# A minibinder against a bacterial ribosomal subunit interface protein

The target was a bacterial ribosomal subunit interface protein. Its binding site spanned a set of strands, where nonpolar and charged side chains lay close together, and extended onto helices and loops.

Target sequence: MQIQVNTGHNIEMQKDRAAEISGVVESSLSHYSDHITRVEIHLSDENSDKKEGYEDMRCMLEARLKGSQPIAVKHQAESLDLAISGAADKLVRLLESTIGRRREQQRRRADPDPSEPDQELAKEL

The binder was a 76-residue minibinder with an N-terminal loop and three helices.

Starting sequence: SDAEFLFSESDARIFAQFKADTAAKEEGKDPAKLQKVVDKFMKAFKKFKASGLSGEDAITMLGVLINALDKEIAAQ

Backbone model:
Amino acid sequence: MQIQVNTGHNIEMQKDRAAEISGVVESSLSHYSDHITRVEIHLSDENSDKKEGYEDMRCMLEARLKGSQPIAVKHQAESLDLAISGAADKLVRLLESTIGRRREQQRRRADPDPSEPDQELAKEL
Amino acid sequence: SDAEFLFSESDARIFAQFKADTAAKEEGKDPAKLQKVVDKFMKAFKKFKASGLSGEDAITMLGVLINALDKEIAAQ
Repeated sequence: MQIQVNTGHNIEMQKDRAAEISGVVESSLSHYSDHITRVEIHLSDENSDKKEGYEDMRCMLEARLKGSQPIAVKHQAESLDLAISGAADKLVRLLESTIGRRREQQRRRADPDPSEPDQELAKEL
Repeated sequence: SDAEFLFSESDARIFAQFKADTAAKEEGKDPAKLQKVVDKFMKAFKKFKASGLSGEDAITMLGVLINALDKEIAAQ
């Protein structure tokens, strides 16, 4: 799983901080790593044109999945850490429902019904 | 609720603008053409929000729109 961190103007991002953020998000998504090709993390500060100091931080996560369209979420909070953790939790919840449904559909199609005889043979008669 | 996982119109514009700005900076693509792509995405997103889709259908449609945005940016 490849992870990219993107930041807006008012967010200074050192190498260590970007690596820490990537690690937190990767750890949160670790159960789905075989299904995810890429994660984009978009961090922004709403305060660029505003004087208000509440819930100014926004994290948007996009997970690009194997064989399906991406999933994306947003969370705003008063700190960058809270914005990231909130967005990661939302993304995990969507992945649980989305990938769980796909996995169950594939299991049903891949597993032949043991109570169902070979109908191709029956139709040849 | 589903509102917790979905973008507002403002969120969608900021998201699309991030992708367009990245493509302009890293790939040297024309900012004016990329802005037309962002505007086209926002037109589609507004129709999506007006449609009243909810639940998994809304999550799926957002993913379809994002995938189309990525393809349009790449085509520039």

All structures and binding effects were computed, not measured. In each trial, a script made one or two replacements in the running best, and the variant was ranked against that design.

## The N-terminal loop and helix 3

Trial 1 combined F5Y in the binder's loop with E56P in helix 3, and predicted affinity rose. F5 had rested against target K90, R93 and L94, and the tyrosine kept K90 and L94. The proline gave up a salt bridge to target R101 and only grazed that residue, while binder F7 lost contact with target M60. These losses did not explain the improvement, and neither replacement could be credited alone. Both were carried forward.

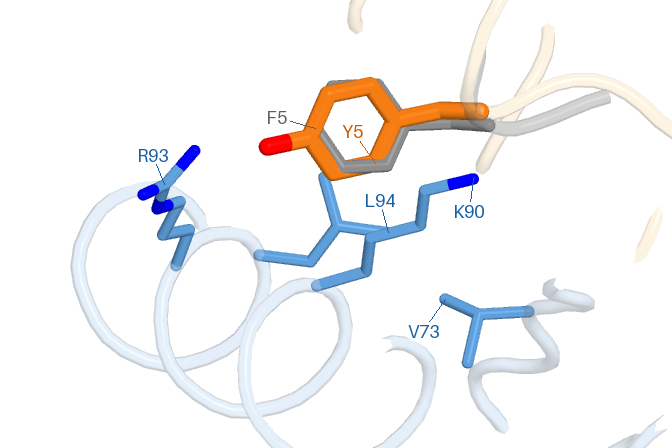
F5Y beside target V73, K90, R93 and L94, with the old side chain gray, the new one orange and target residues blue. Throughout, dashed lines are the polar contacts of just the one model drawn; the discussion ignores those that don't recur across predictions.

Trial 2 made N67Q in helix 3, leaving predicted affinity about the same. The asparagine had formed hydrogen bonds to target R64 and Q69 and touched P70. The longer glutamine lay against Q69 and P70 without those bonds, which suggested that they added little or that packing compensated for them. N67 was kept.

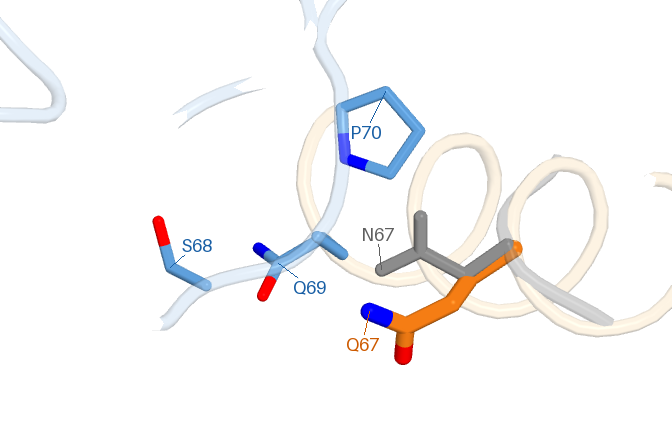
N67Q near target S68, Q69 and P70, with the old binder laid onto the new pose.

## Two sites along helix 1

With S10K in trial 3, predicted binding was stronger. The serine had only brushed target R58, whereas the lysine reached target E46 and formed a salt bridge. It also brought a positive charge close to R58, and binder D11 lost its bridge to that arginine. The new ion pair apparently outweighed these costs, and K10 entered the running best.

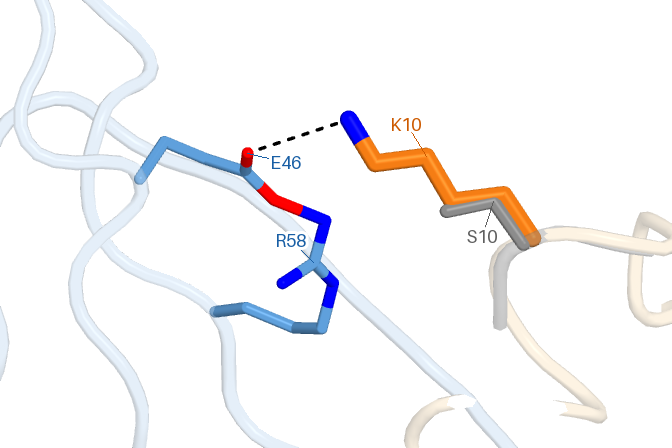
S10K with target E46 and R58.

Trial 4 introduced E26Y farther along the helix, and predicted affinity fell sharply. The glutamate had made only marginal contact with target Q4. The tyrosine variant could not be placed reliably on the target, so no particular contact could account for the loss. The replacement was dropped.

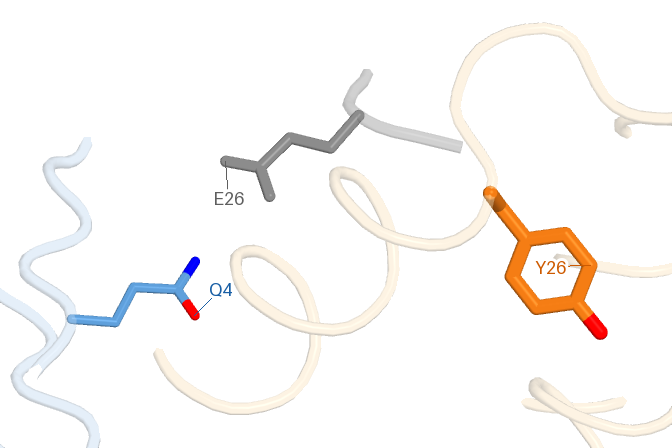
E26Y near target Q4, with the variant laid onto the earlier design's pose.

## The loop against a target helix

Y5L, in trial 5, gave weaker predicted binding. The binder's tyrosine had lain against target K90 and L94, but the leucine found no lasting contact. A flat ring can cover the hydrocarbon portions of such side chains, and the shorter, branched leucine probably lacked the reach. Y5 stayed.

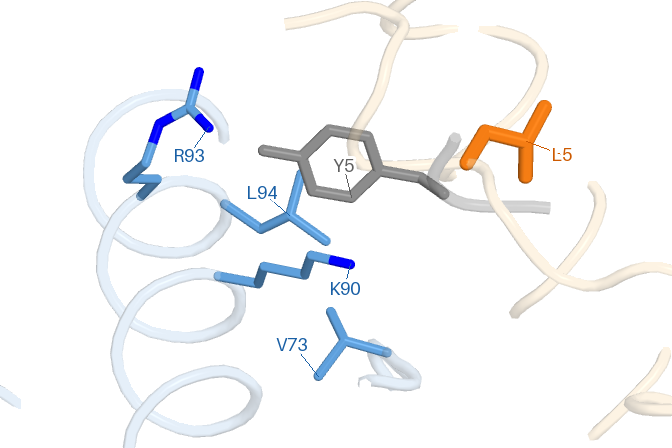
Y5L with target V73, K90, R93 and L94.

Trial 6 tested Y5W, and predicted affinity was again lower. The tryptophan touched target K90, R93 and L94, and its backbone formed a hydrogen bond with that of target K74. Binder F7 regained target M60 and binder D11 regained its bridge to R58, but binder E4 lost its packing against K90, as did D11 against M60. The larger ring may have seated the loop less favorably, although the contacts gave no clear cause. The running best kept its tyrosine.

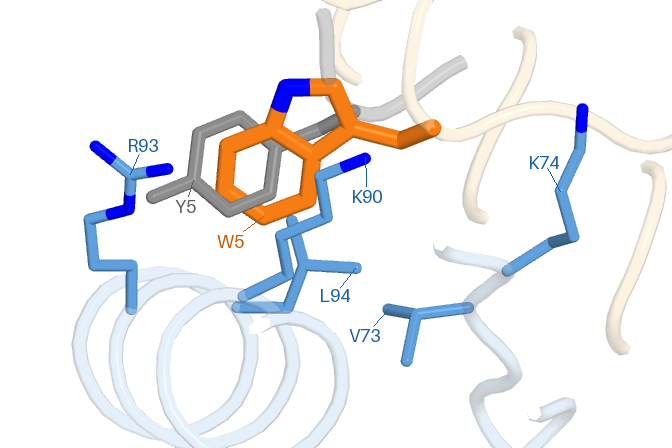
Y5W with target V73, K74, K90, R93 and L94.

## Helix 1 across the strands

Trial 7 made F15I, with little change in predicted affinity. The binder's phenylalanine had covered target H42, M60 and E62, and the isoleucine retained H42 and M60. Other contacts were traded: binder F7 reached target M60, for example, while binder F18 exchanged target T7 and G8 for Q4. An aromatic ring therefore seemed dispensable at position 15, but with no gain, F15 remained.

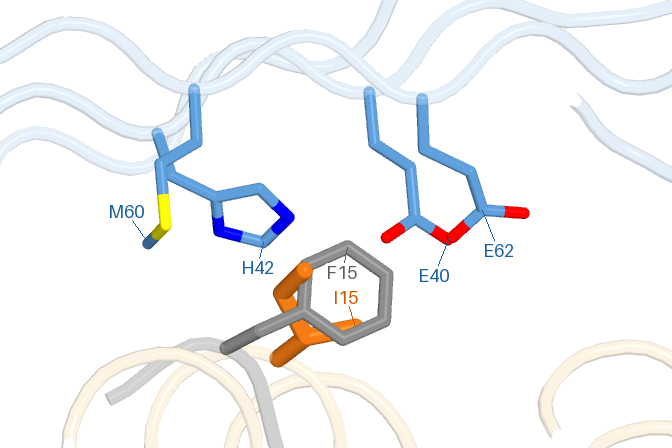
F15I with target E40, H42, M60 and E62.

The D11L variant of trial 8 was expected to be a far weaker binder. D11 had sat against target M60 and K74, forming a salt bridge with the lysine. With leucine in its place, no dependable arrangement of the complex emerged. Leucine might suit a neighboring methionine, but it cannot balance a positive charge, so the lost ion pair was a plausible cause. D11 was retained.

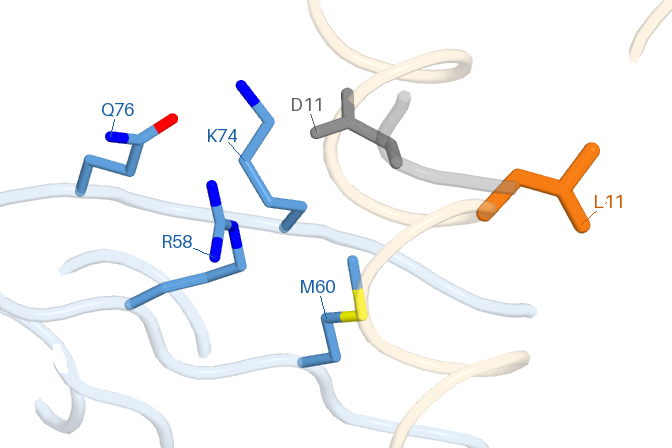
D11L near target R58, M60, K74 and Q76, with the variant laid onto the earlier design's pose.

## The target's two ends

In trial 9, K47N in helix 2 lowered predicted affinity. The lysine had run alongside target L121 and E124, near the C terminus, and paired with the charge of E124. The short, neutral asparagine scarcely reached either. Both length and charge probably mattered, and a new contact from binder A44 to target L125 and a restored bridge from binder D11 to target R58 did not compensate. K47 stayed.

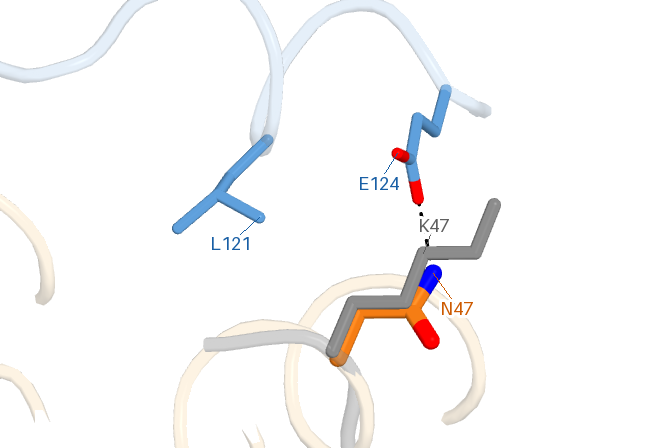
K47N with target L121 and E124.

Trial 10 paired F18Y in helix 1 with F41Q in helix 2, and predicted binding was much weaker. F18 had contacted target N6, T7, G8, H42 and S44, of which the tyrosine kept only H42. The glutamine lost the contact that F41 had made with target L125. The binder also shifted on the target, and its K10 no longer bridged to target E46. Added polarity at either position could have disturbed the packing, but the effects could not be separated. Neither replacement was kept.

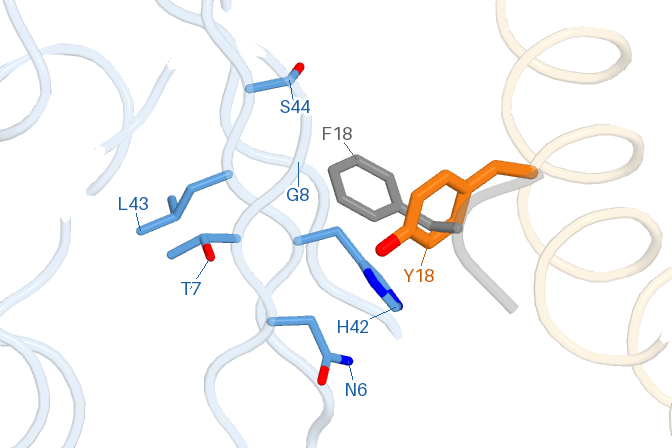
F18Y with target N6, T7, G8, H42, L43 and S44.

Trial 11 placed M61F and L65F in helix 3, and predicted affinity was essentially unchanged. Binder position 61 kept target D118 but lost L121, while position 65 went from glancing contacts to resting against target L121 and A122. The rings seemed to redistribute the packing without improving it, and the running best stood.

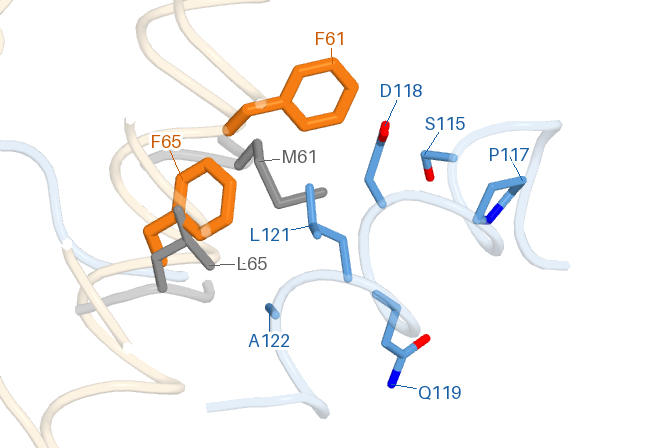
M61F and L65F with target residues including D118, L121 and A122.

With F18M in trial 12, predicted affinity was higher. The methionine kept target T7 and H42 but gave up the ring's contacts with N6, G8 and S44. Meanwhile binder T22 came against target N6, and binder I66 against target E62. A slimmer, flexible nonpolar side chain may have let the surrounding surfaces settle together, even though it touched less of the target itself. M18 was carried forward.

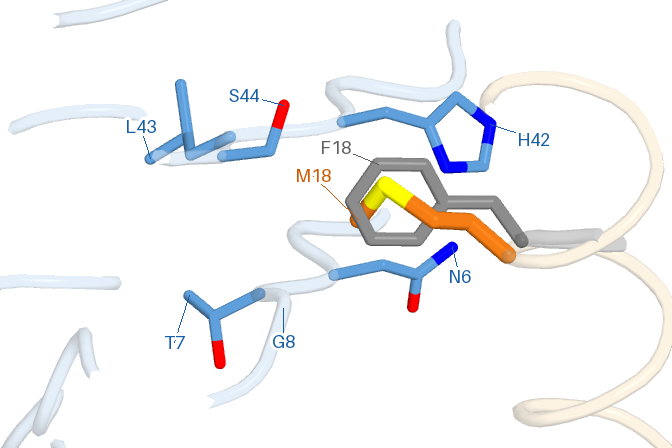
F18M with target N6, T7, G8, H42, L43 and S44.

## The strand face and the periphery

Trial 13 combined F15M in helix 1 with N67E in helix 3, and predicted affinity fell steeply. The methionine kept target H42 and M60 but lost E62, much as isoleucine had done without penalty. The glutamate touched target P70, like the asparagine before it. These modest changes did not explain so large a loss. Repulsion was one possibility, since binder D70, a turn from the new acid, already lay near target E62, but neither replacement was tested alone. Both were discarded.

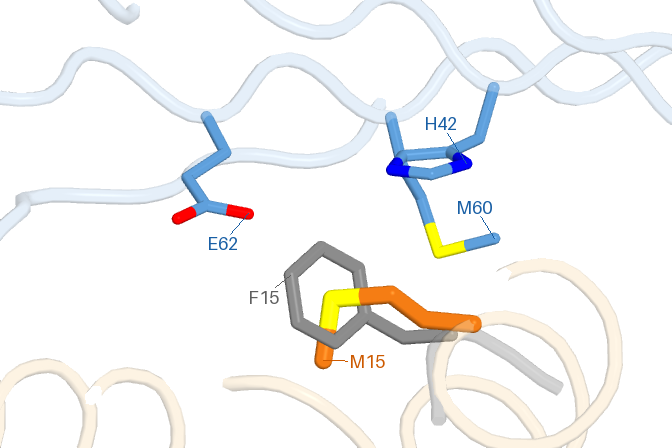
F15M with target H42, M60 and E62.

A32E, made in helix 2 in trial 14, left predicted binding about as strong as before. Neither alanine nor glutamate engaged the target consistently, which probably explained the tolerance for added charge. Binder Y5 picked up target R93 without evident benefit, and A32 was kept.

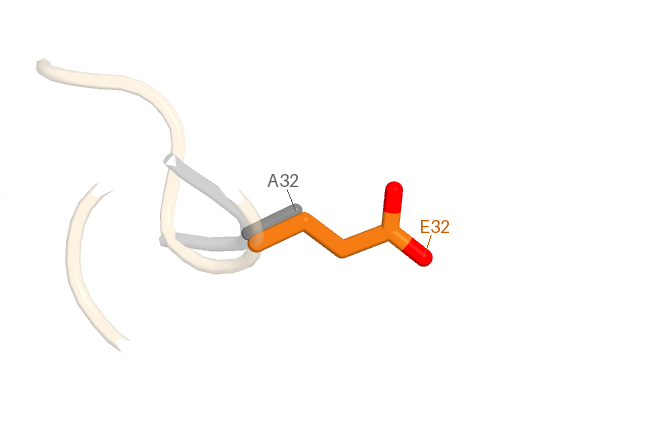
A32E, with no target residue close enough to be drawn.

Trial 15 tested D11E in helix 1, and predicted affinity held steady. The glutamate preserved both the packing against target M60 and K74 and the salt bridge to K74. Taken with D11L, this suggested that negative charge mattered more here than exact length. The running best retained D11.

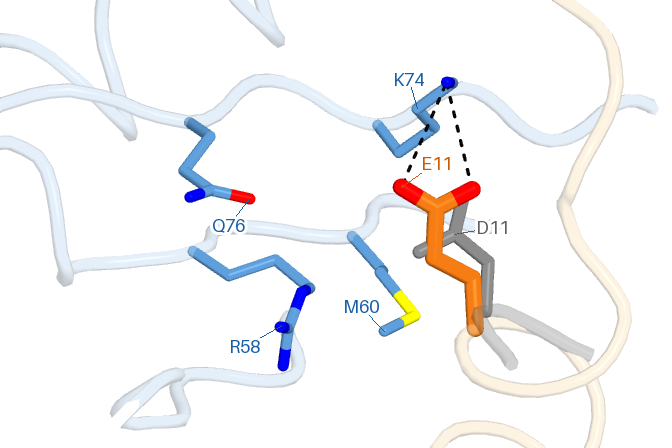
D11E with target R58, M60, K74 and Q76.

In trial 16, A68I and E72L in helix 3 produced no appreciable change in predicted affinity. The isoleucine met target L125 as the alanine had, and position 72 still only skimmed that residue. The added hydrocarbon found no new partner, and neither replacement was adopted.

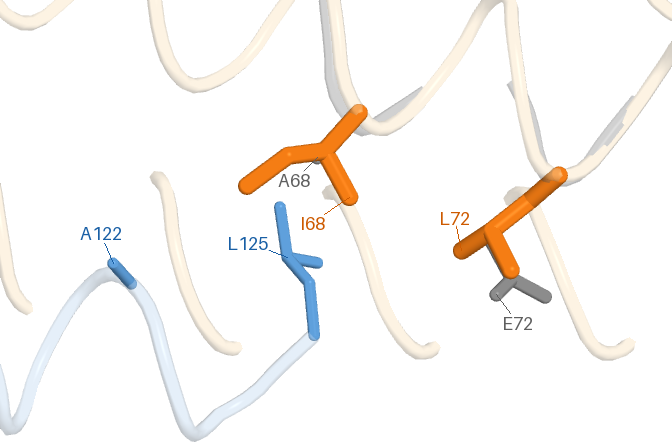
A68I and E72L with target A122 and L125.

## The whole interface

The best design overall came from trial 12 and carried F5Y, S10K, F18M and E56P. It was expected to be a far stronger binder than the start, and its interface was modelled with confidence.

Final sequence: SDAEYLFSEKDARIFAQMKADTAAKEEGKDPAKLQKVVDKFMKAFKKFKASGLSGPDAITMLGVLINALDKEIAAQ

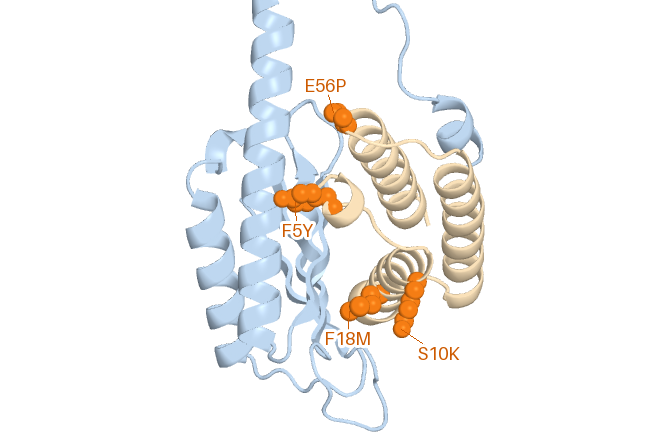
The whole final complex, with the target pale blue, the binder pale orange and the side chains that differ from the start as orange spheres.

The predictions favored nonpolar packing on the target's strands, bordered by complementary charges. Binder F7 covered target A72, V73 and K74, while binder I14, F15 and M18 lay over the patch around target M60 and H42. Methionine was preferred to phenylalanine at position 18, and position 15 accepted phenylalanine or isoleucine. At binder position 5, against target K90 and L94, tyrosine ranked above both leucine and tryptophan.

The favored charges were a lysine at binder position 10 for target E46, either acid at 11 for target K74, and a lysine at 47 for target E124. Binder K19 and D70 also formed salt bridges but were never varied. The predictions argued against D11L, K47N and E26Y, and against the pairs F18Y with F41Q and F15M with N67E. Extra nonpolar bulk facing the target's C terminus brought no predicted advantage.